# Redesigning a minibinder against a PLAT domain-containing protein

The target is a PLAT domain-containing protein from Umezawaea.

Target sequence: MQRSRLAAVALGPLCAMTMTGTAAAAADSGRSAPVRVDIEPGRGIVVTPDDYWYIRGTFSFTVSVTDVGEDNDENLFAFVSVPDEIRMVGYEGERWECAAVEGGVDCSNPDLVVPGEAWPLLTITATGTGYVQDTLDVHAIADSDEWTQTGTPFVYDTSS

Starting binder: MKGEYVRVLALILREARKMGTLDDAIEYLRNKYKEKLKEIGDEEVFEKYVKIAKEDYKEFEKKR

Predicted complex (target, then binder):
Amino acid sequence: MQRSRLAAVALGPLCAMTMTGTAAAAADSGRSAPVRVDIEPGRGIVVTPDDYWYIRGTFSFTVSVTDVGEDNDENLFAFVSVPDEIRMVGYEGERWECAAVEGGVDCSNPDLVVPGEAWPLLTITATGTGYVQDTLDVHAIADSDEWTQTGTPFVYDTSS
Amino acid sequence: MKGEYVRVLALILREARKMGTLDDAIEYLRNKYKEKLKEIGDEEVFEKYVKIAKEDYKEFEKKR
């Protein structure tokens, strides 16, 4: 049984994870989620010495999802979770379909990948208003049916 | 269907971080989603994720 829920549920002590503690443990203990999501800053993002993203205008970032399980996987769904001050203005990626929804961006990619392979890279372009200090999170699940997530702290600070 | 799971879980977890309690976040989102569930027909999925989030949160609290 995989663990991918830590960061979002664990308040403070991070108590969940790196692991994942839901009752099911014993059956499949010790293995990680079958997909791994990674995000990287793009244009318009300054990464501070404290490793948060500082953003003042239109910005972009990439989402990479990799099959790290033992089997082929397919039909990836990724949800980009952002606070209300942030909205998507565009996206790029082979066979990705994204739509803005409440709370963020719904994205899907139907591709089949093999272990070790990543789905095509997704680039999101977004912008915001006002000031917000929060996290930008990406949650992912494919047909292997175990979710995972990653996130980064950021500050959005428009100068107008 | 599985996209709905991930989105609902993400919404619950972000709101809980803002409100400071999981129960308040769930109730807020339940009321908010009541209107949207007519459109997507997925009330059972929401309640399933509420159970999962509560179990994860409860296990976390026990380890303090």
């Amino acid at each position: 049984m995989q663990r991918s829920r830590l960061a979002a549920v664990a308040l403070g002590p991070l108590c969940a994870m790196t692991m994942t503690g839901t009752a099911a443990a014993a059956a499949d203990s010790g293995r990680s989620a079958p997909v791994r999501v990674d995000i990287e800053p793009g244009r318009g993002i300054v990464v501070t010495p404290d490793d948060y993203w500082y953003i003042r205008g239109t910005f972009s970032f990439t989402v990479s999802v990799t099959d790290v399980g033992e089997d082929n996987d397919e039909n990836l769904f990724a949800f980009v979770s952002v606070p209300d001050e942030i909205r998507m203005v565009g996206y790029e990626g082979e066979r990705w379909e994204c739509a803005a929804v409440e709370g963020g961006v719904d994205c899907s990619n139907p591709d089949l990948v093999v272990p070790g392979e990543a789905w095509p890279l997704l680039t999101i372009t977004a912008t915001g208003t006002g000031y917000v200090q929060d996290t930008l999170d990406v949650h992912a699940i494919a047909d292997s049916d175990e979710w995972t997530q990653t996130g980064t702290p950021f500050v959005y600070d428009t100068s107008s | 269907m599985k996209g709905e799971y991930v989105r609902v879980l993400a919404l619950i977890l972000r709101e809980a971080r803002k409100m400071g309690t999981l129960d308040d976040a769930i109730e807020y989102l339940r009321n908010k989603y009541k209107e949207k569930l007519k459109e997507i027909g997925d009330e059972e999925v929401f309640e399933k994720y509420v159970k999962i989030a509560k179990e994860d949160y409860k296990e976390f609290e026990k380890k303090r």

Nothing here was measured: the structures and outcomes alike are computed predictions.

## Variant 1

With isoleucine in place of Leu13, predicted binding stays about level. Leu13, in the binder's first helix, has no consistent target contact, and the variant cannot be placed reliably, so its contacts tell us little. Leucine stays.

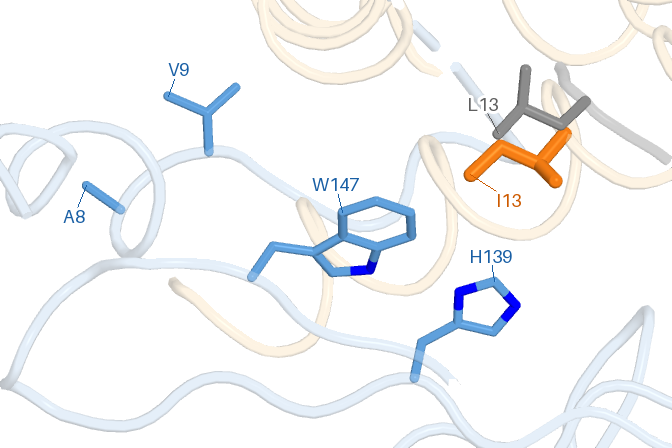
Isoleucine (orange) in place of Leu13 (gray), with target His139 and Trp147 (blue). Throughout, dashed lines are the polar contacts of just the one model drawn; the text goes by what most predictions agree on, which may be fewer bonds.

## Variant 2

With arginine in place of Gly3, leucine in place of Val6 and phenylalanine in place of Tyr49, the binder is predicted to bind better. In helix 1, Gly3 only grazes target Phe77, whereas Arg3 lies against it, forms a salt bridge with target Asp106 and hydrogen-bonds to target Ser108. Leu6 keeps valine's contacts with target Phe77, His139 and Ile141 and adds Ala78 and Ala140.

Position 49, in helix 3, has no lasting target contact either way. The pose shifts, and binder Arg7 loses its salt bridge to target Asp106. Fuller coverage of the target's strands probably helps, though no single replacement can be credited. All three enter the parent sequence.

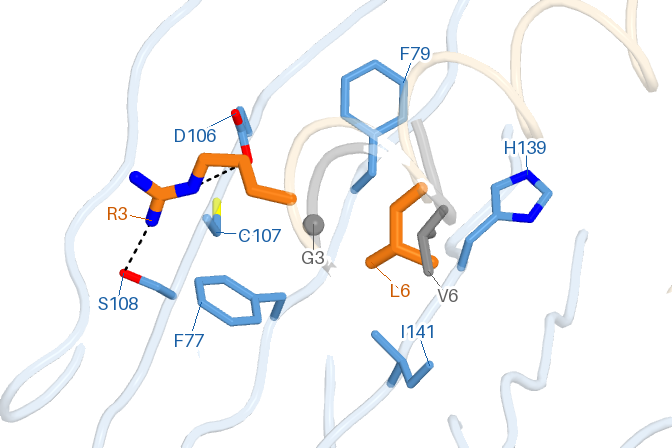
Arginine in place of Gly3 and leucine in place of Val6, with target Phe77, Asp106, Ser108 and Ile141.

## Variant 3

Phenylalanine goes in place of Arg7, and predicted affinity falls. Arg7 rests against target Phe79, which might seem a natural aromatic partner, but the variant has no dependable pose to explain the loss. Arginine stays.

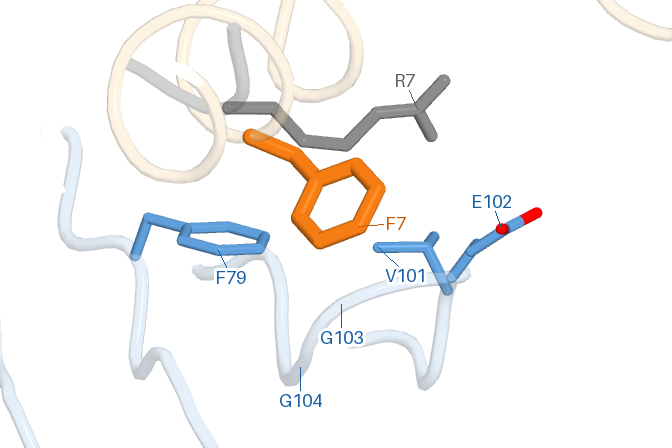
Phenylalanine in place of Arg7, overlaid on the parent's pose, with target Phe79, Val101 and Glu102.

## Variant 4

When asparagine is modeled in place of Lys18, the complex is essentially unaffected. Lys18, late in helix 1, only brushes target Asp134, and asparagine finds no regular partner, suggesting there is little to lose here. The parent sequence is unchanged.

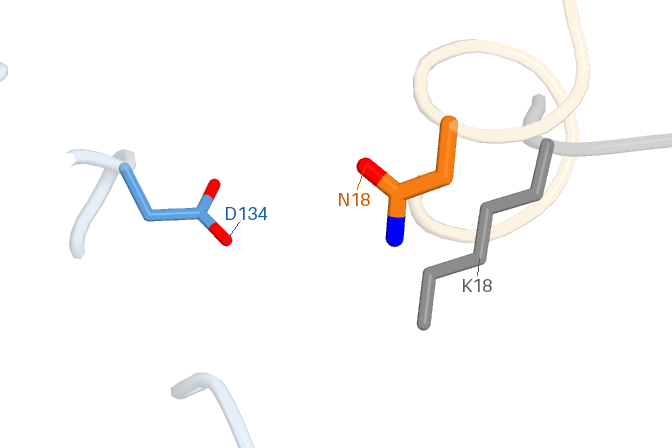
Asparagine in place of Lys18, with target Asp134.

## Variant 5

Given isoleucine in place of Ala10, predicted binding drops sharply. The alanine methyl sits against target Phe79 and His139. A larger, branched side chain probably cannot fit, although the variant gives no trustworthy pose to confirm this. Alanine stays.

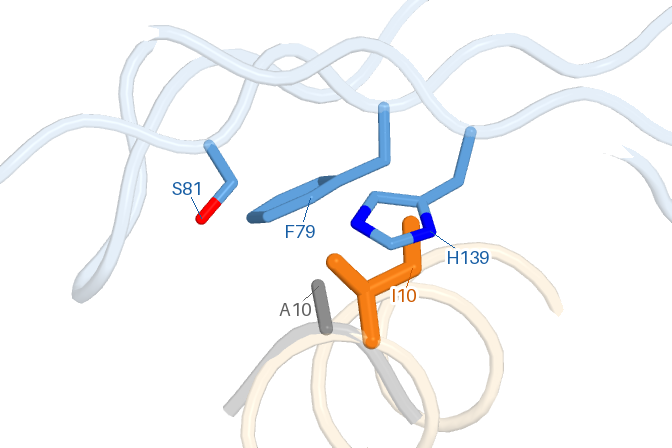
Isoleucine in place of Ala10, overlaid on the parent's pose, with target Phe79, Ser81 and His139.

## Variant 6

With glutamate in place of Lys18, the binder is expected to bind about as well. The replacement brings a negative charge near target Asp134, yet the pose adjusts without evident cost, again suggesting a peripheral position. The parent sequence keeps lysine.

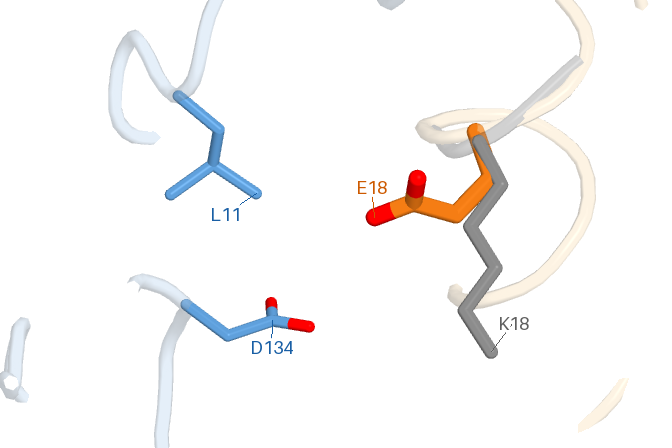
Glutamate in place of Lys18, with the parent overlaid on the new pose, beside target Asp134.

## Variant 7

Methionine goes in place of Leu13, and predicted affinity rises. In the current parent sequence, Leu13 leans on target Trp147; methionine, in a shifted pose, reaches target His139 as well. Its longer, flexible chain and polarizable sulfur plausibly suit these rings better than a branched side chain does. Met13 is carried forward.

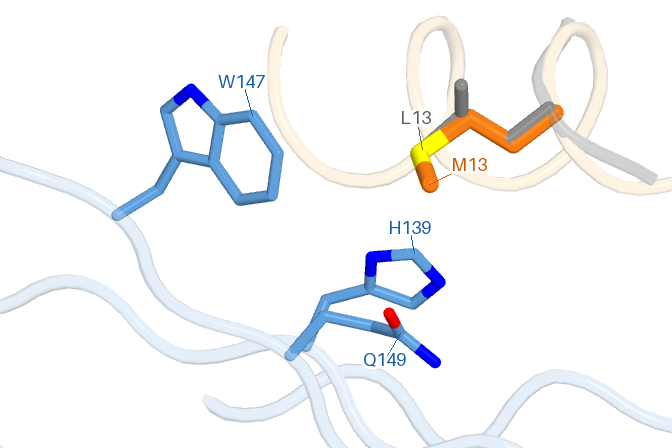
Methionine in place of Leu13, with target His139, Trp147 and Gln149.

## Variant 8

When glycine in place of Arg3, valine in place of Leu6 and glycine in place of Ala10 are modeled together, the complex is destabilized. Position 3 loses its bonds to target Asp106 and Ser108, position 6 lets go of target Phe77, Ala78 and Phe79, and Gly10 hardly reaches the surface. Binder Arg7 regains target Asp106, evidently without compensating. Thinner packing and glycine's poor helix propensity could both contribute, but the effects cannot be separated. None is kept.

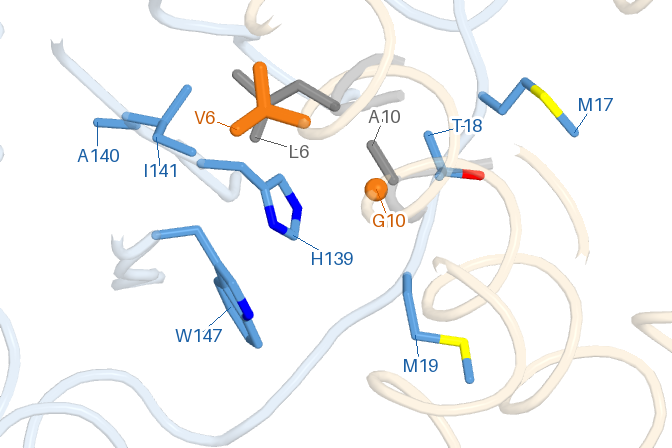
Valine in place of Leu6 and glycine in place of Ala10, with target His139, Ala140 and Ile141.

## Variant 9

Given valine in place of Tyr57, predicted binding rises. Neither side chain at this helix 3 position holds a target contact, so the effect is presumably indirect, perhaps through repacking of the helices. As the pose shifts, binder Arg7 hydrogen-bonds to the backbone of target Glu102, and binder Tyr5 and Phe60 meet target Leu6 and Gln149, respectively. Val57 joins the parent sequence.

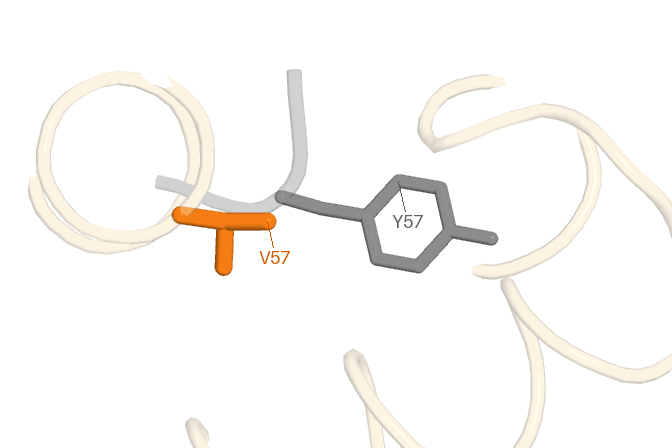
Valine in place of Tyr57, with no target residue near enough to draw.

## Variant 10

With leucine back in place of Met13, the binder is predicted to bind far worse. Leucine only skims target His139 and Trp147, and binder Phe60 loses target Trp147 and Gln149 as the pose moves. This supports the idea that methionine's reach matters, and Met13 stays.

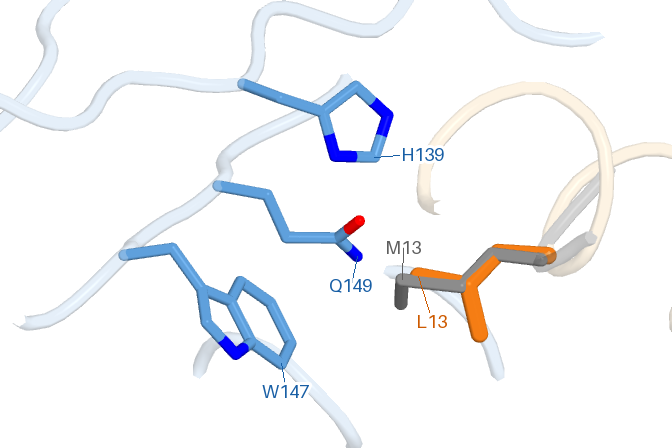
Leucine in place of Met13, with the parent overlaid on the new pose, beside target His139 and Trp147.

## Variant 11

Glutamate goes in place of Asp56, and computed affinity falls steeply. From helix 3, Asp56 both hydrogen-bonds to target Trp147 and lies against it, while glutamate scarcely touches it. Binder Phe60 also leaves that ring, and binder Lys32 loses its salt bridge to target Glu102. Since the charge is unchanged, the extra methylene probably spoils the geometry. Aspartate stays.

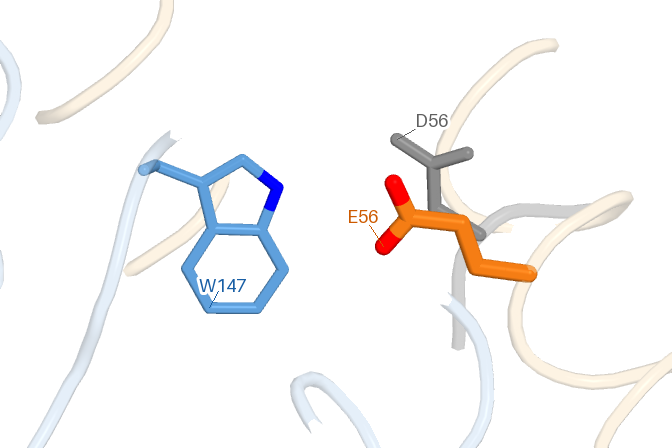
Glutamate in place of Asp56, with the parent overlaid on the new pose, beside target Trp147.

## Variant 12

When tyrosine is modeled in place of Arg7, the complex is about as stable as before. Tyrosine keeps the contact with target Phe79 and the hydrogen bond to the backbone of target Glu102, but gives up target Val101. Gains and losses elsewhere may offset each other. The parent sequence retains arginine.

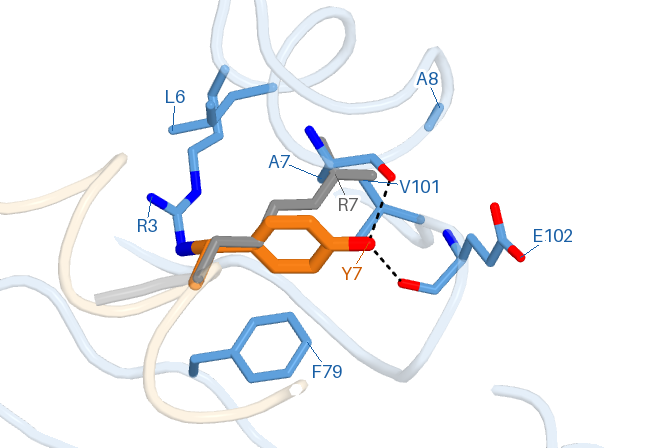
Tyrosine in place of Arg7, with the parent overlaid on the new pose, beside target Phe79, Val101 and Glu102.

## Variant 13

Given isoleucine in place of Lys32, predicted binding rises. Helix 2 gives up its salt bridge to target Glu102, and isoleucine makes no persistent target contact. In the shifted pose, binder Tyr33 loses its hydrogen bond to that glutamate, while binder Lys36 and Leu37 settle against it. This new packing may be worth more than the polar links, which compete with water. Ile32 is carried forward.

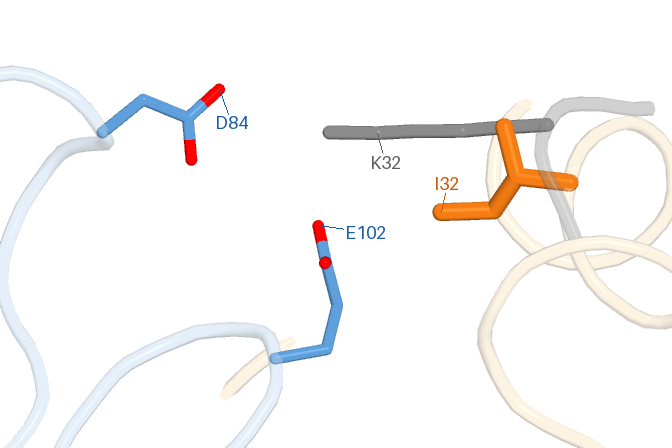
Isoleucine in place of Lys32, with target Asp84 and Glu102.

## Variant 14

With tyrosine in place of Arg7 in this newer parent sequence, the binder is expected to bind far worse. Tyrosine preserves the contacts with target Phe79 and Val101 and adds a hydrogen bond to the backbone of target Glu102, while binder Leu37 loses that glutamate. These changes hardly explain so large a drop; perhaps the ring, tolerated in variant 12, fits poorly with helix 2's new seating. Arginine stays.

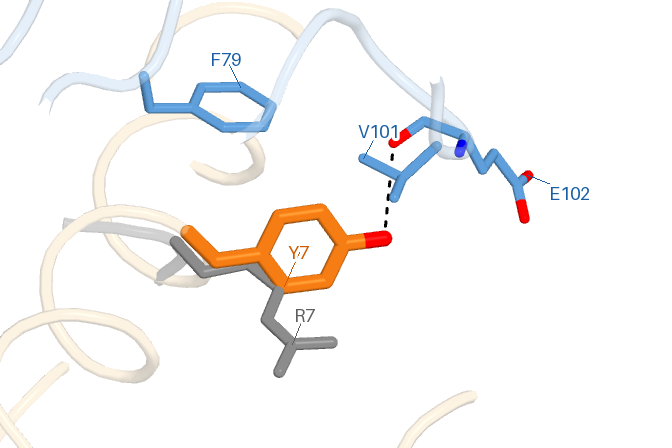
Tyrosine in place of Arg7, with the parent superimposed on the new pose, near target Phe79, Val101 and Glu102.

## Variant 15

Phenylalanine goes in place of Lys36, and predicted affinity falls a long way. Lys36 lies against target Glu102; phenylalanine does not, and binder Leu37 loses its hold there too. A flexible, positive side chain probably suits this acidic loop residue better than a rigid ring. Lysine stays.

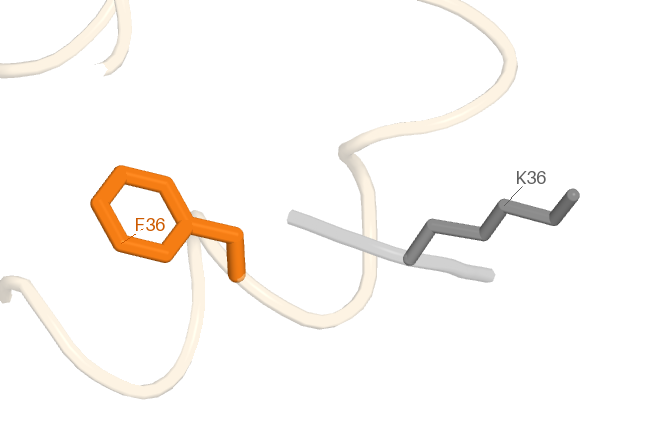
Phenylalanine in place of Lys36, with the parent overlaid on the new pose and no target residue close enough to show.

## Variant 16

When tryptophan in place of Leu9, asparagine in place of Arg14 and leucine in place of Phe60 are modeled together, the complex is strongly destabilized. Arg14 forms salt bridges with target Asp134 and Asp137 and hydrogen bonds with target Ser81 and Thr135, all lost with the short, neutral asparagine. Trp9 still meets target Trp147, but binder positions 13 and 60 lose it. The arginine network is a likely cause, though it is not tested alone. None is kept.

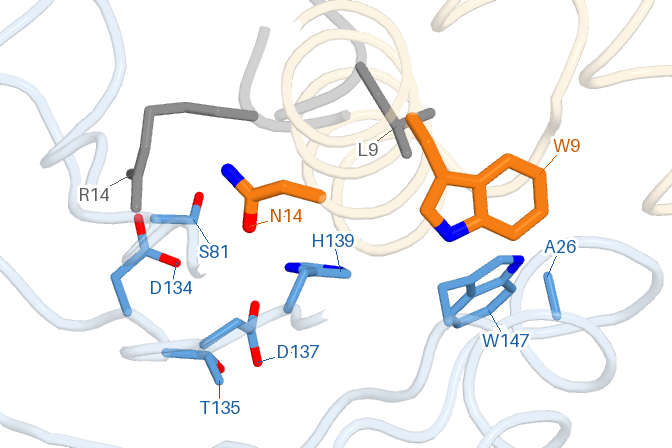
Tryptophan in place of Leu9 and asparagine in place of Arg14, with target Ser81, Asp134, Asp137 and Trp147.

## What the target wants

The best design is variant 13, predicted to bind far better than the start. It carries the replacements Arg3, Leu6, Met13, Ile32, Phe49 and Val57.

Final binder: MKREYLRVLALIMREARKMGTLDDAIEYLRNIYKEKLKEIGDEEVFEKFVKIAKEDVKEFEKKR

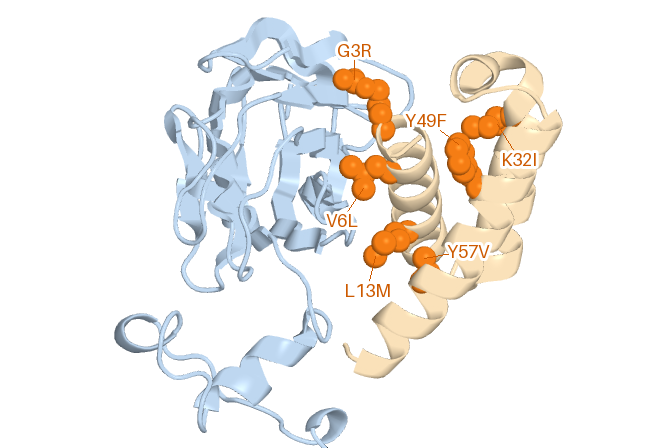
The final complex, with the target pale blue, the binder pale orange and side chains that differ from the start as orange spheres.

The predictions favor a first helix that covers target Phe77, Phe79, His139 and Ile141 with carefully sized nonpolar side chains: leucine at 6, a small alanine at 10 and a flexible methionine at 13. Positive residues flank this core, with binder Lys2, Arg3, Arg14 and Arg17 pairing with the target's aspartates, although none is tested alone. Target Trp147 is best met by binder Leu9, Met13, Phe60 and a short, hydrogen-bonding Asp56. Near the target's Val101 and Glu102, the models prefer binder Arg7 and Lys36, while binder Ile32 and Val57 appear to help indirectly.

The predictions argue against bulk at binder position 10, a return to leucine at 13, a longer acid at 56, and aromatic rings at 7 or 36 in the final design.